# Side-chain changes in a minibinder against an Anoxybacillus aldolase

The target is the bifunctional 4-hydroxy-2-oxoglutarate aldolase/2-dehydro-3-deoxy-phosphogluconate aldolase from Anoxybacillus.

Target sequence: MDLFEFIRSITIVPVIRGATVDNIIPIGLALQQGGIPIMEITMETREALYALEKAVLELEGMVVGAGTVIDSETAQRVIEAEAQFVVSPSFSVDVIQIAKKRKIFSVAGGLTPTEIVAAFQCGADMIKVFPASTFGPKYIQQIKEPLPHIPLMG

Starting minibinder sequence: MSEKFTFTSSEDLAELLRELGLSDRVGPGVHVPPDVEIEFDVPDKDGRMVTLIFSRDAETGKWTVEIIS

The predicted pose of the binder on its target:
């Protein structure tokens, strides 16, 4: 299965906050043993970038991505660390376009139909409806009805 | 709406997840190091999306699961 098809098919992506070079491998191994071959490491610290790089290198069979990618500098760094996907909490043209140019799966944040369509047209491979808990699953269903071609996650 | 549950053992956590119909979705017992949060967005048995935030208190070793629905 192609990597993009795999990521698009995944329904559960654990988000890891507080990753370090010392803790990320045990976390990743536990997820793999639990049948979850994917994780998103948030880029809140510089050590999270090193943890990401280590996870990509050492966790065979694990799809490792970067979360909280809010600007082009962070996007460049995580792609250089060989992140296999990037997640931005909001619509960022620069992040989407860098990911597209580097052929990295991108997940862009969006709340309204205008934001969702703009991010998809810009090249995002999937839109994360954020904040999802505020509006619930009915909101996502209502968005999908006129936009069935846009992959959404909650 | 959120609810917080604190546990002293992984068996008690597994029982809670089973009672909530979430055990098949989160897998067998998430092991969380101190100072780390692991977040899952999963559907419950009724299809409603639920956010589970797992953490571990470094001082007590207790597990905390916050359930946001």
């Amino acid at each position: 299965m192609d990597l993009f098809e795999f990521i698009r098919s995944i329904t559960i992506v654990p988000v890891i906050r507080g990753a370090t070079v010392d803790n990320i491998i045990p976390i990743g191994l536990a997820l793999q043993q639990g049948g979850i071959p994917i994780m998103e490491i948030t880029m809140e610290t510089r050590e999270a970038l090193y943890a990401l790089e280590k996870a990509v290198l050492e966790l065979e069979g694990m799809v490792v991505g970067a979360g909280t990618v809010i600007d082009s500098e962070t996007a460049q760094r995580v792609i250089e660390a060989e992140a296999q996907f990037v997640v931005s909490p909001s619509f960022s043209v620069d992040v989407i376009q860098i990911a597209k140019k580097r052929k990295i799966f991108s997940v862009a944040g969006g709340l309204t139909p205008t934001e969702i369509v703009a991010a998809f047209q810009c090249g995002a491979d999937m839109i994360k409806v954020f904040p999802a808990s505020t509006f619930g699953p009915k909101y996502i269903q209502q968005i999908k009805e006129p936009l069935p071609h846009i992959p959404l996650m909650g | 709406m959120s609810e917080k549950f604190t546990f002293t053992s992984s068996e008690d956590l597994a029982e809670l997840l089973r009672e909530l119909g979430l055990s098949d979705r989160v897998g067998p017992g998430v092991h969380v190091p101190p100072d780390v949060e692991i977040e899952f967005d999963v559907p419950d048995k009724d299809g409603r999306m639920v956010t589970l935030i797992f953490s571990r208190d470094a001082e007590t070793g207790k597990w905390t699961v916050e359930i946001i629905s």

All structures and shifts in binding described here come from computation, not from measurement.

## The binder's loop and second strand

The first variant has tyrosine in place of Pro33 and tryptophan in place of Val42. In the starting binder, loop residue Pro33 rests on the target's helical Asn23 and Ile27, while Val42, in the second strand, lies against target Ile12. Predicted binding after these changes deteriorates. The complex cannot be modelled with confidence. Either aromatic ring may be too bulky for its site, and the starting sequence remains the working design.

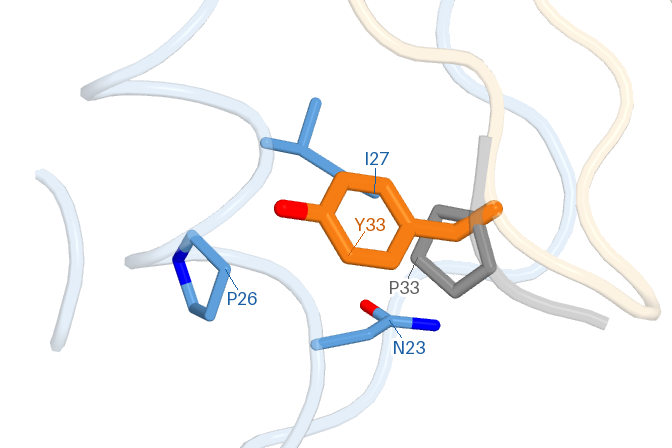
Tyrosine in place of Pro33, with the old side chain in gray, the new one in orange and target Asn23, Pro26 and Ile27 in blue. Throughout, dashed lines are the polar contacts of just the one model drawn; the text counts only contacts that most of the models share.

The next variant carries alanine in place of Val26, methionine in place of Pro33 and glutamate in place of Asp35. Val26, in the second helix, has no consistent target contact, Pro33 meets the target helix, and loop residue Asp35 grazes target Arg17 and Gly18. Against the target, this variant is predicted to perform worse than the working design. No reliable binding geometry emerges, and the loss cannot be assigned to any one change.

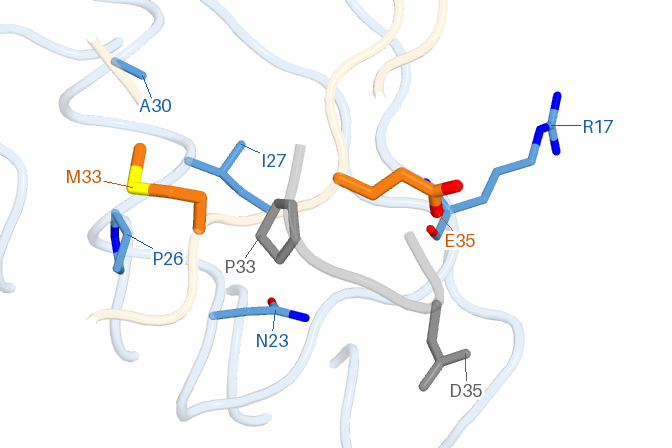
Methionine in place of Pro33 and glutamate in place of Asp35, laid onto the earlier design's pose, with target Arg17, Asn23, Pro26, Ile27 and Ala30.

Valine in place of Pro28 is combined with tyrosine in place of Glu37 and asparagine in place of Val42. Pro28 sits against target Gly34, Glu37 forms a backbone hydrogen bond with target Arg17, and Val42 covers target Ile12. Judged against the working design, the combination confers diminished binding in the model. The binder's placement is uncertain. Polar asparagine is plausibly a poor partner for isoleucine, although the other changes may also contribute.

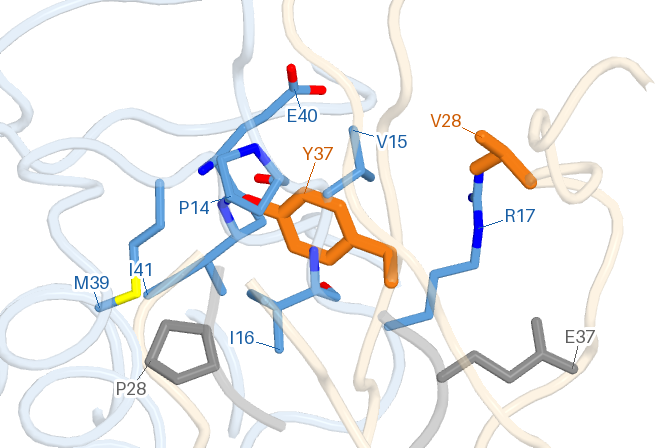
Tyrosine in place of Glu37 and valine in place of Pro28, laid onto the earlier design's pose, with target Pro14 to Arg17 and Met39 to Ile41.

Phenylalanine in place of Pro33 alters only the residue facing target Asn23 and Ile27. Computed binding of the target deteriorates. No dependable structure is obtained, but the result suggests that, in this version of the loop, a large aromatic side chain is no substitute for proline's compact ring.

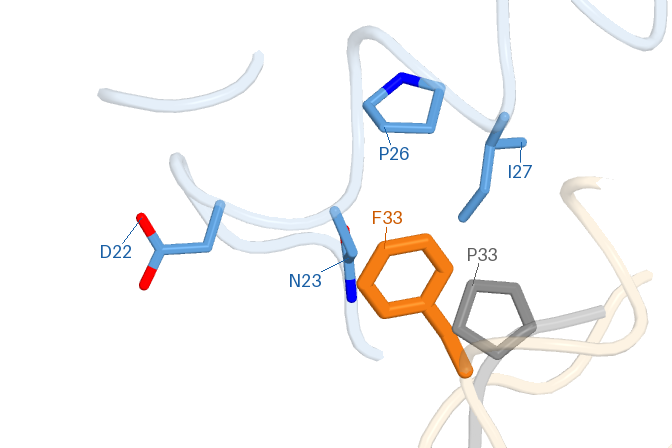
Phenylalanine in place of Pro33, beside target Asp22, Asn23, Pro26 and Ile27.

Glycine in place of Pro33 removes the side chain from that same contact. The glycine variant is predicted to perform worse than the working design. It has no well-defined bound position. Glycine offers little surface for packing and frees a backbone that proline restrains, and either effect could account for the loss.

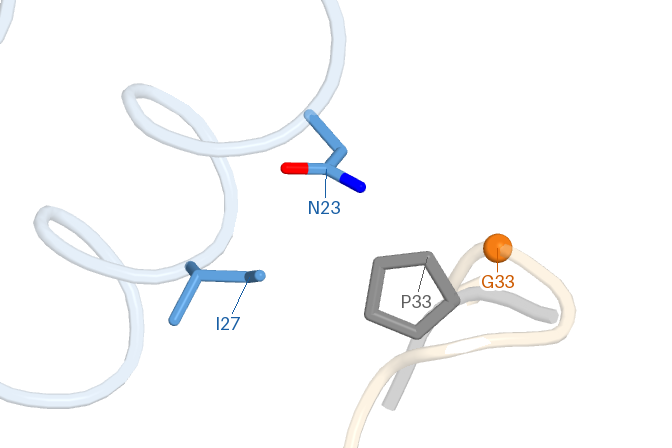
Glycine in place of Pro33, laid onto the earlier design's pose, with target Asn23 and Ile27.

Another variant has asparagine in place of Gly27, isoleucine in place of Glu37 and alanine in place of Phe40. Gly27 makes no lasting contact, Glu37 pairs with the backbone of target Arg17, and Phe40 nestles among target Ile12, Pro14 and Ile36. Relative to the working design, these changes confer weaker predicted binding. The new contacts cannot be established. Alanine would leave a hydrophobic patch largely uncovered, but its effect is not separated from the others.

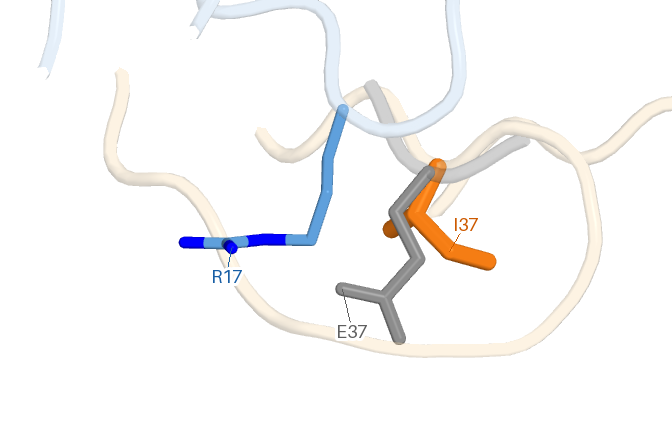
Isoleucine in place of Glu37, beside target Arg17.

Threonine in place of Asp35 changes the loop residue that skims target Arg17 and Gly18. Modelled binding after this change deteriorates. The model gives no trustworthy arrangement of the complex. Removing the charge is evidently not enough to help, and the branched side chain of threonine may suit this loop poorly.

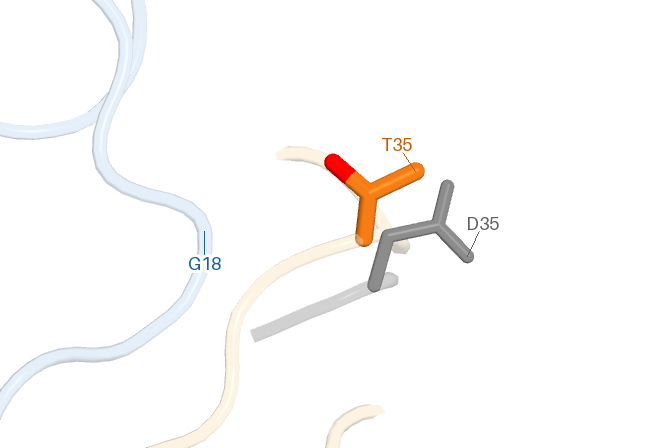
Threonine in place of Asp35, near target Gly18.

Glycine in place of Asp35 acts at the same marginal contact with target Arg17 and Gly18. Against the target, this variant is predicted to perform far better than the working design. Gly35 itself still only brushes those residues, and the gains appear earlier in the loop. Binder Gly29 forms a backbone hydrogen bond with target Leu31, and binder His31 settles onto target Pro26 and Ile27. Glycine can adopt backbone angles that are unfavorable for other residues, which probably lets the whole loop lie closer to the target helix. This variant becomes the working design.

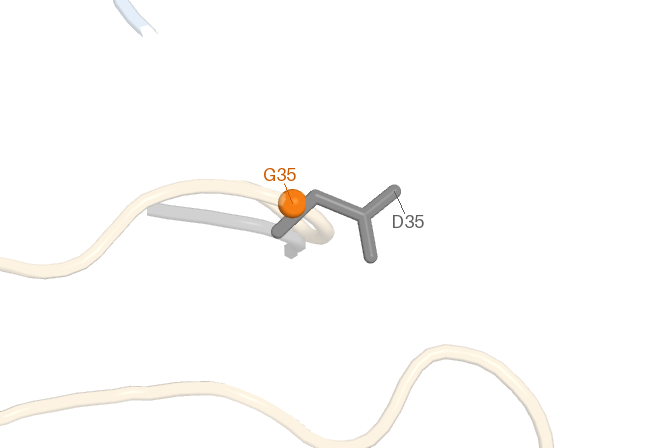
Glycine in place of Asp35, with no target residue close enough to be drawn.

## Around the target's helix and hydrophobic loops

With Gly35 retained, the next variant has leucine in place of Val26 and alanine in place of Pro28. Neither of these second-helix residues touches the target consistently in the current complex. Judged against the working design, the pair confers no appreciable change in predicted binding. Leu26 just reaches target Ile36, while binder Phe40 loses that residue and binder Arg25 loses target Ile12. The contacts appear to be redistributed without net benefit, and the pair is not kept.

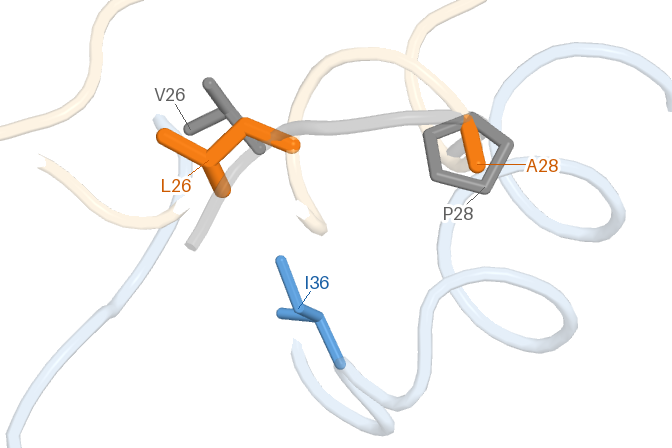
Leucine in place of Val26 and alanine in place of Pro28, with target Ile36.

Methionine in place of His31 comes with tyrosine in place of Val36 and isoleucine in place of Glu37. His31 lies on target Pro26 and Ile27, Val36 also meets Ile27, and Glu37 bonds to the backbone of target Arg17. Predicted binding after these changes deteriorates sharply. The binder no longer has a convincing position on the target. Tyrosine may crowd the packing around Ile27, and isoleucine removes a negative charge near Arg17, but no single cause is isolated.

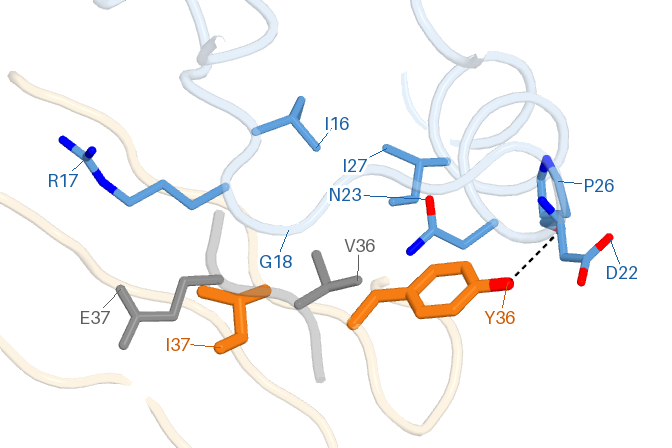
Tyrosine in place of Val36 and isoleucine in place of Glu37, with target residues including Ile16, Arg17, Asn23 and Ile27.

A further variant has aspartate in place of Ser23, alanine in place of Pro28 and isoleucine in place of Phe40. Of the old residues, only Phe40 is steadily engaged, now with target Ile12, Pro14, Leu31 and Ile36. In the prediction, this variant performs better than the working design. Asp23 lightly touches target Ile12, and Ala28 grazes target Ala30 and Gly34. Ile40 keeps only the contact with Pro14, and binder Arg25 leaves Ile12. The contacts do not readily explain the gain, though isoleucine's preference for strands may contribute. All three changes are carried forward.

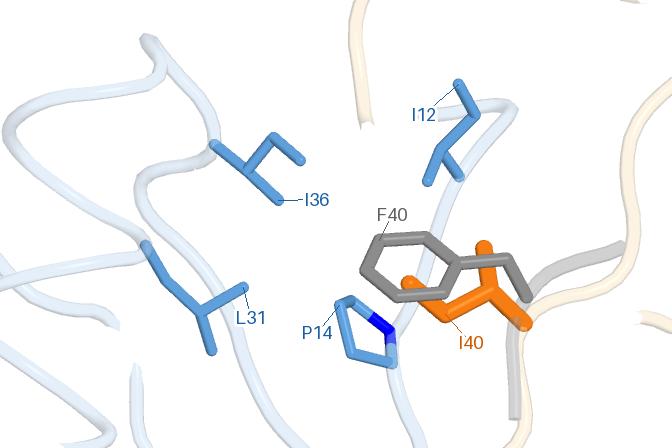
Isoleucine in place of Phe40, with target Ile12, Pro14, Leu31 and Ile36.

Lysine in place of His31 is joined by methionine in place of Pro33 and alanine in place of Asp41. His31 and Pro33 together cover target Asn23, Pro26 and Ile27, while Asp41 only skims target Thr11 and Ile12. Compared with the working design, the set confers essentially unchanged computed binding. Lys31 lies on target Pro26 and Ala30, Met33 keeps proline's partners, and Ala41 remains peripheral. Flexible side chains seem able to supply similar packing, so proline is not indispensable at position 33 in this background. The changes are not adopted.

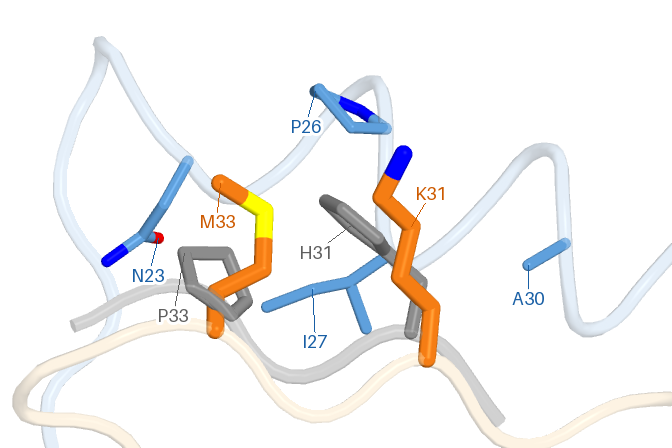
Lysine in place of His31 and methionine in place of Pro33, with target Asn23, Pro26, Ile27 and Ala30.

Serine in place of Met1 is paired with leucine in place of Val26. Met1 has no stable target contact, whereas Val26 by now rests against target Ile12 and Ile36. Predicted binding after these changes improves. Ser1 remains unengaged, and Leu26 packs against Ile36. Leucine brought no gain in the earlier variant containing Phe40, so the smaller Ile40 may have left room for it on the hydrophobic patch. A contribution from Ser1 cannot be excluded, and both changes enter the working design.

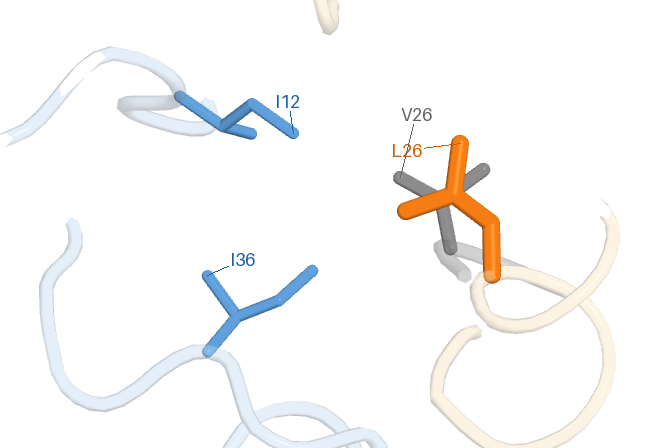
Leucine in place of Val26, with target Ile12 and Ile36.

## The scaffold behind and beside the interface

The next variant has leucine in place of Ser10 and lysine in place of Leu20, both in the first helix, with leucine in place of Ile53 in the third strand. None of these positions holds a contact with the target. The variant is predicted to perform on par with the working design. The new side chains also stay out of the interface, which probably explains the neutral result, and they are not retained.

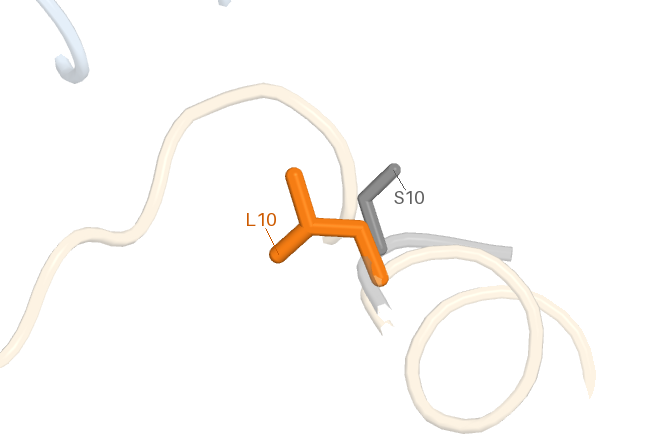
Leucine in place of Ser10, with no target residue near enough to show.

Arginine in place of Glu15 reverses a charge on the binder's first helix, at a site with no regular target partner. Judged against the working design, it confers about the same modelled binding. The arginine finds no partner either, suggesting that charge here matters little. Glu15 stays.

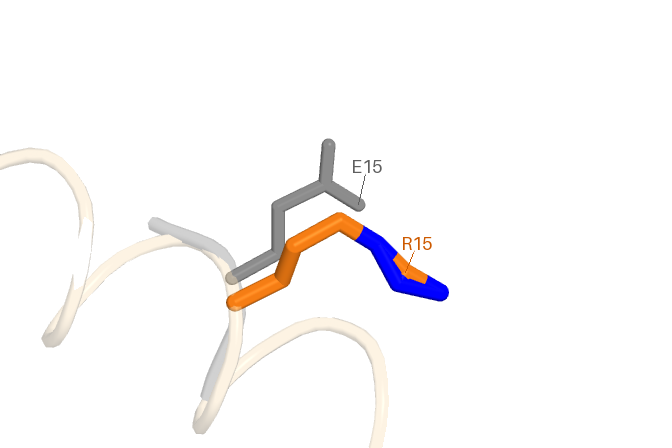
Arginine in place of Glu15, with no target residue within drawing range.

Phenylalanine in place of Leu13 enlarges another first-helix residue that lacks a persistent target contact. Computed binding after this change deteriorates. Phe13 does not engage the target, so contacts offer no explanation. The ring may disturb the binder's own packing, and leucine is kept.

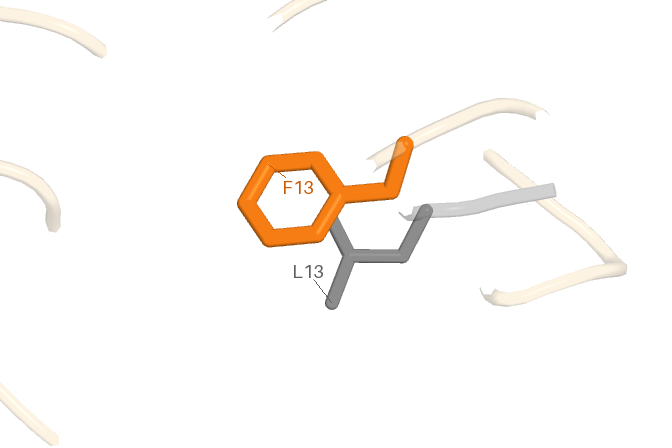
Phenylalanine in place of Leu13, with no target residue close enough to appear.

Isoleucine in place of Thr6 changes a first-strand position outside the interface. Against the target, this variant is expected to perform on par with the working design. Ile6 gains no consistent contact. Both residues are beta-branched and suit strands, so the fold is probably unaffected. The change is not carried forward.

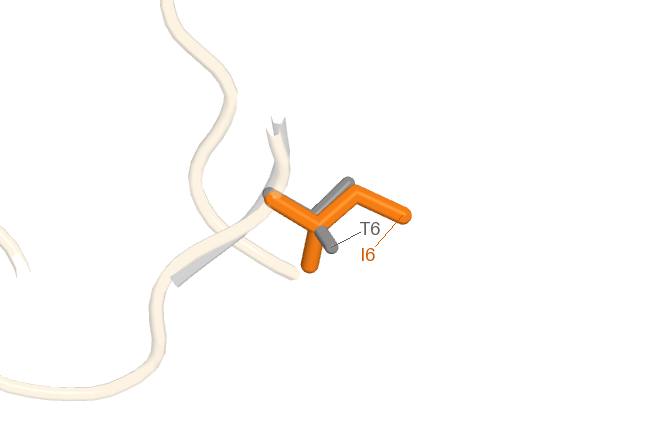
Isoleucine in place of Thr6, with no target residue near enough to be drawn.

Tyrosine in place of Phe5, in the first strand, accompanies leucine in place of Gly27, in the second helix. Neither original residue maintains a target contact. Relative to the working design, the pair confers diminished predicted binding. Leu27 brushes target Leu31 and Ile36, binder Val30 meets target Ala30, and binder Glu39 and Asp41 form salt bridges with target Arg17 and Lys128, respectively. However, the Gly29 hydrogen bond and the His31 packing that arrived with Gly35 both disappear. Leucine may displace the loop, at a cost the new salt bridges do not repay, although Tyr5 could also play a part. The pair is set aside.

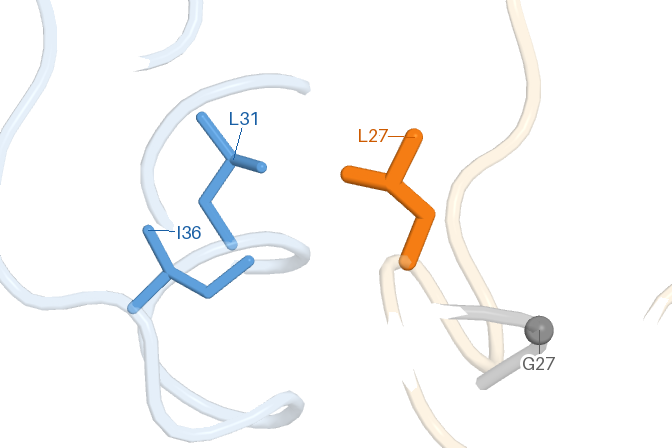
Leucine in place of Gly27, with the old binder laid onto the new pose, beside target Leu31 and Ile36.

## The interface as a whole

The best design overall has serine in place of Met1, aspartate in place of Ser23, leucine in place of Val26, alanine in place of Pro28, glycine in place of Asp35 and isoleucine in place of Phe40. Its predicted binding is far better than that of the starting design, and its interface is modelled with confidence.

Final sequence: SSEKFTFTSSEDLAELLRELGLDDRLGAGVHVPPGVEIEIDVPDKDGRMVTLIFSRDAETGKWTVEIIS

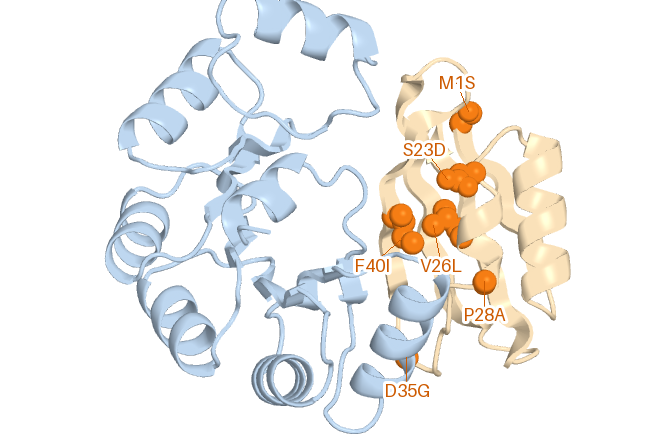
The whole final complex, with the target in pale blue, the binder in pale orange and side chains that differ from the start as orange spheres.

The predictions favor a binder that pairs a strand with the target's strand and lays a loop along the neighboring helix. In the strand, binder Glu37 and Glu39 form backbone hydrogen bonds with target Arg17 and Val15, and the acidic side chain of Glu37 adds a salt bridge to Arg17. The branched, nonpolar Ile38, Ile40 and Val42 cover target Ile16, Pro14 and Ile12, respectively. Binder Leu26 extends this aliphatic surface to target Ile36, apparently helping when position 40 is isoleucine, and binder Arg48 rests on target Pro137.

In the loop, the clearest preference is for glycine at position 35, which brings with it the backbone bond from Gly29 to target Leu31 and the packing of His31 on target Pro26 and Ile27. The compact, nonpolar Pro33 and Val36 complete the cover of Ile27, although lysine at 31 and methionine at 33 are tolerated together.

The predictions disfavor phenylalanine or glycine at 33 and threonine at 35, all tested in the starting loop, as well as phenylalanine at 13. Replacing Gly27, Val36, Glu37 or Val42 also accompanies weaker predicted binding, though these were changed only in combinations. Overall, a well-seated loop and a paired strand appear to matter more to this target than larger side chains or additional salt bridges.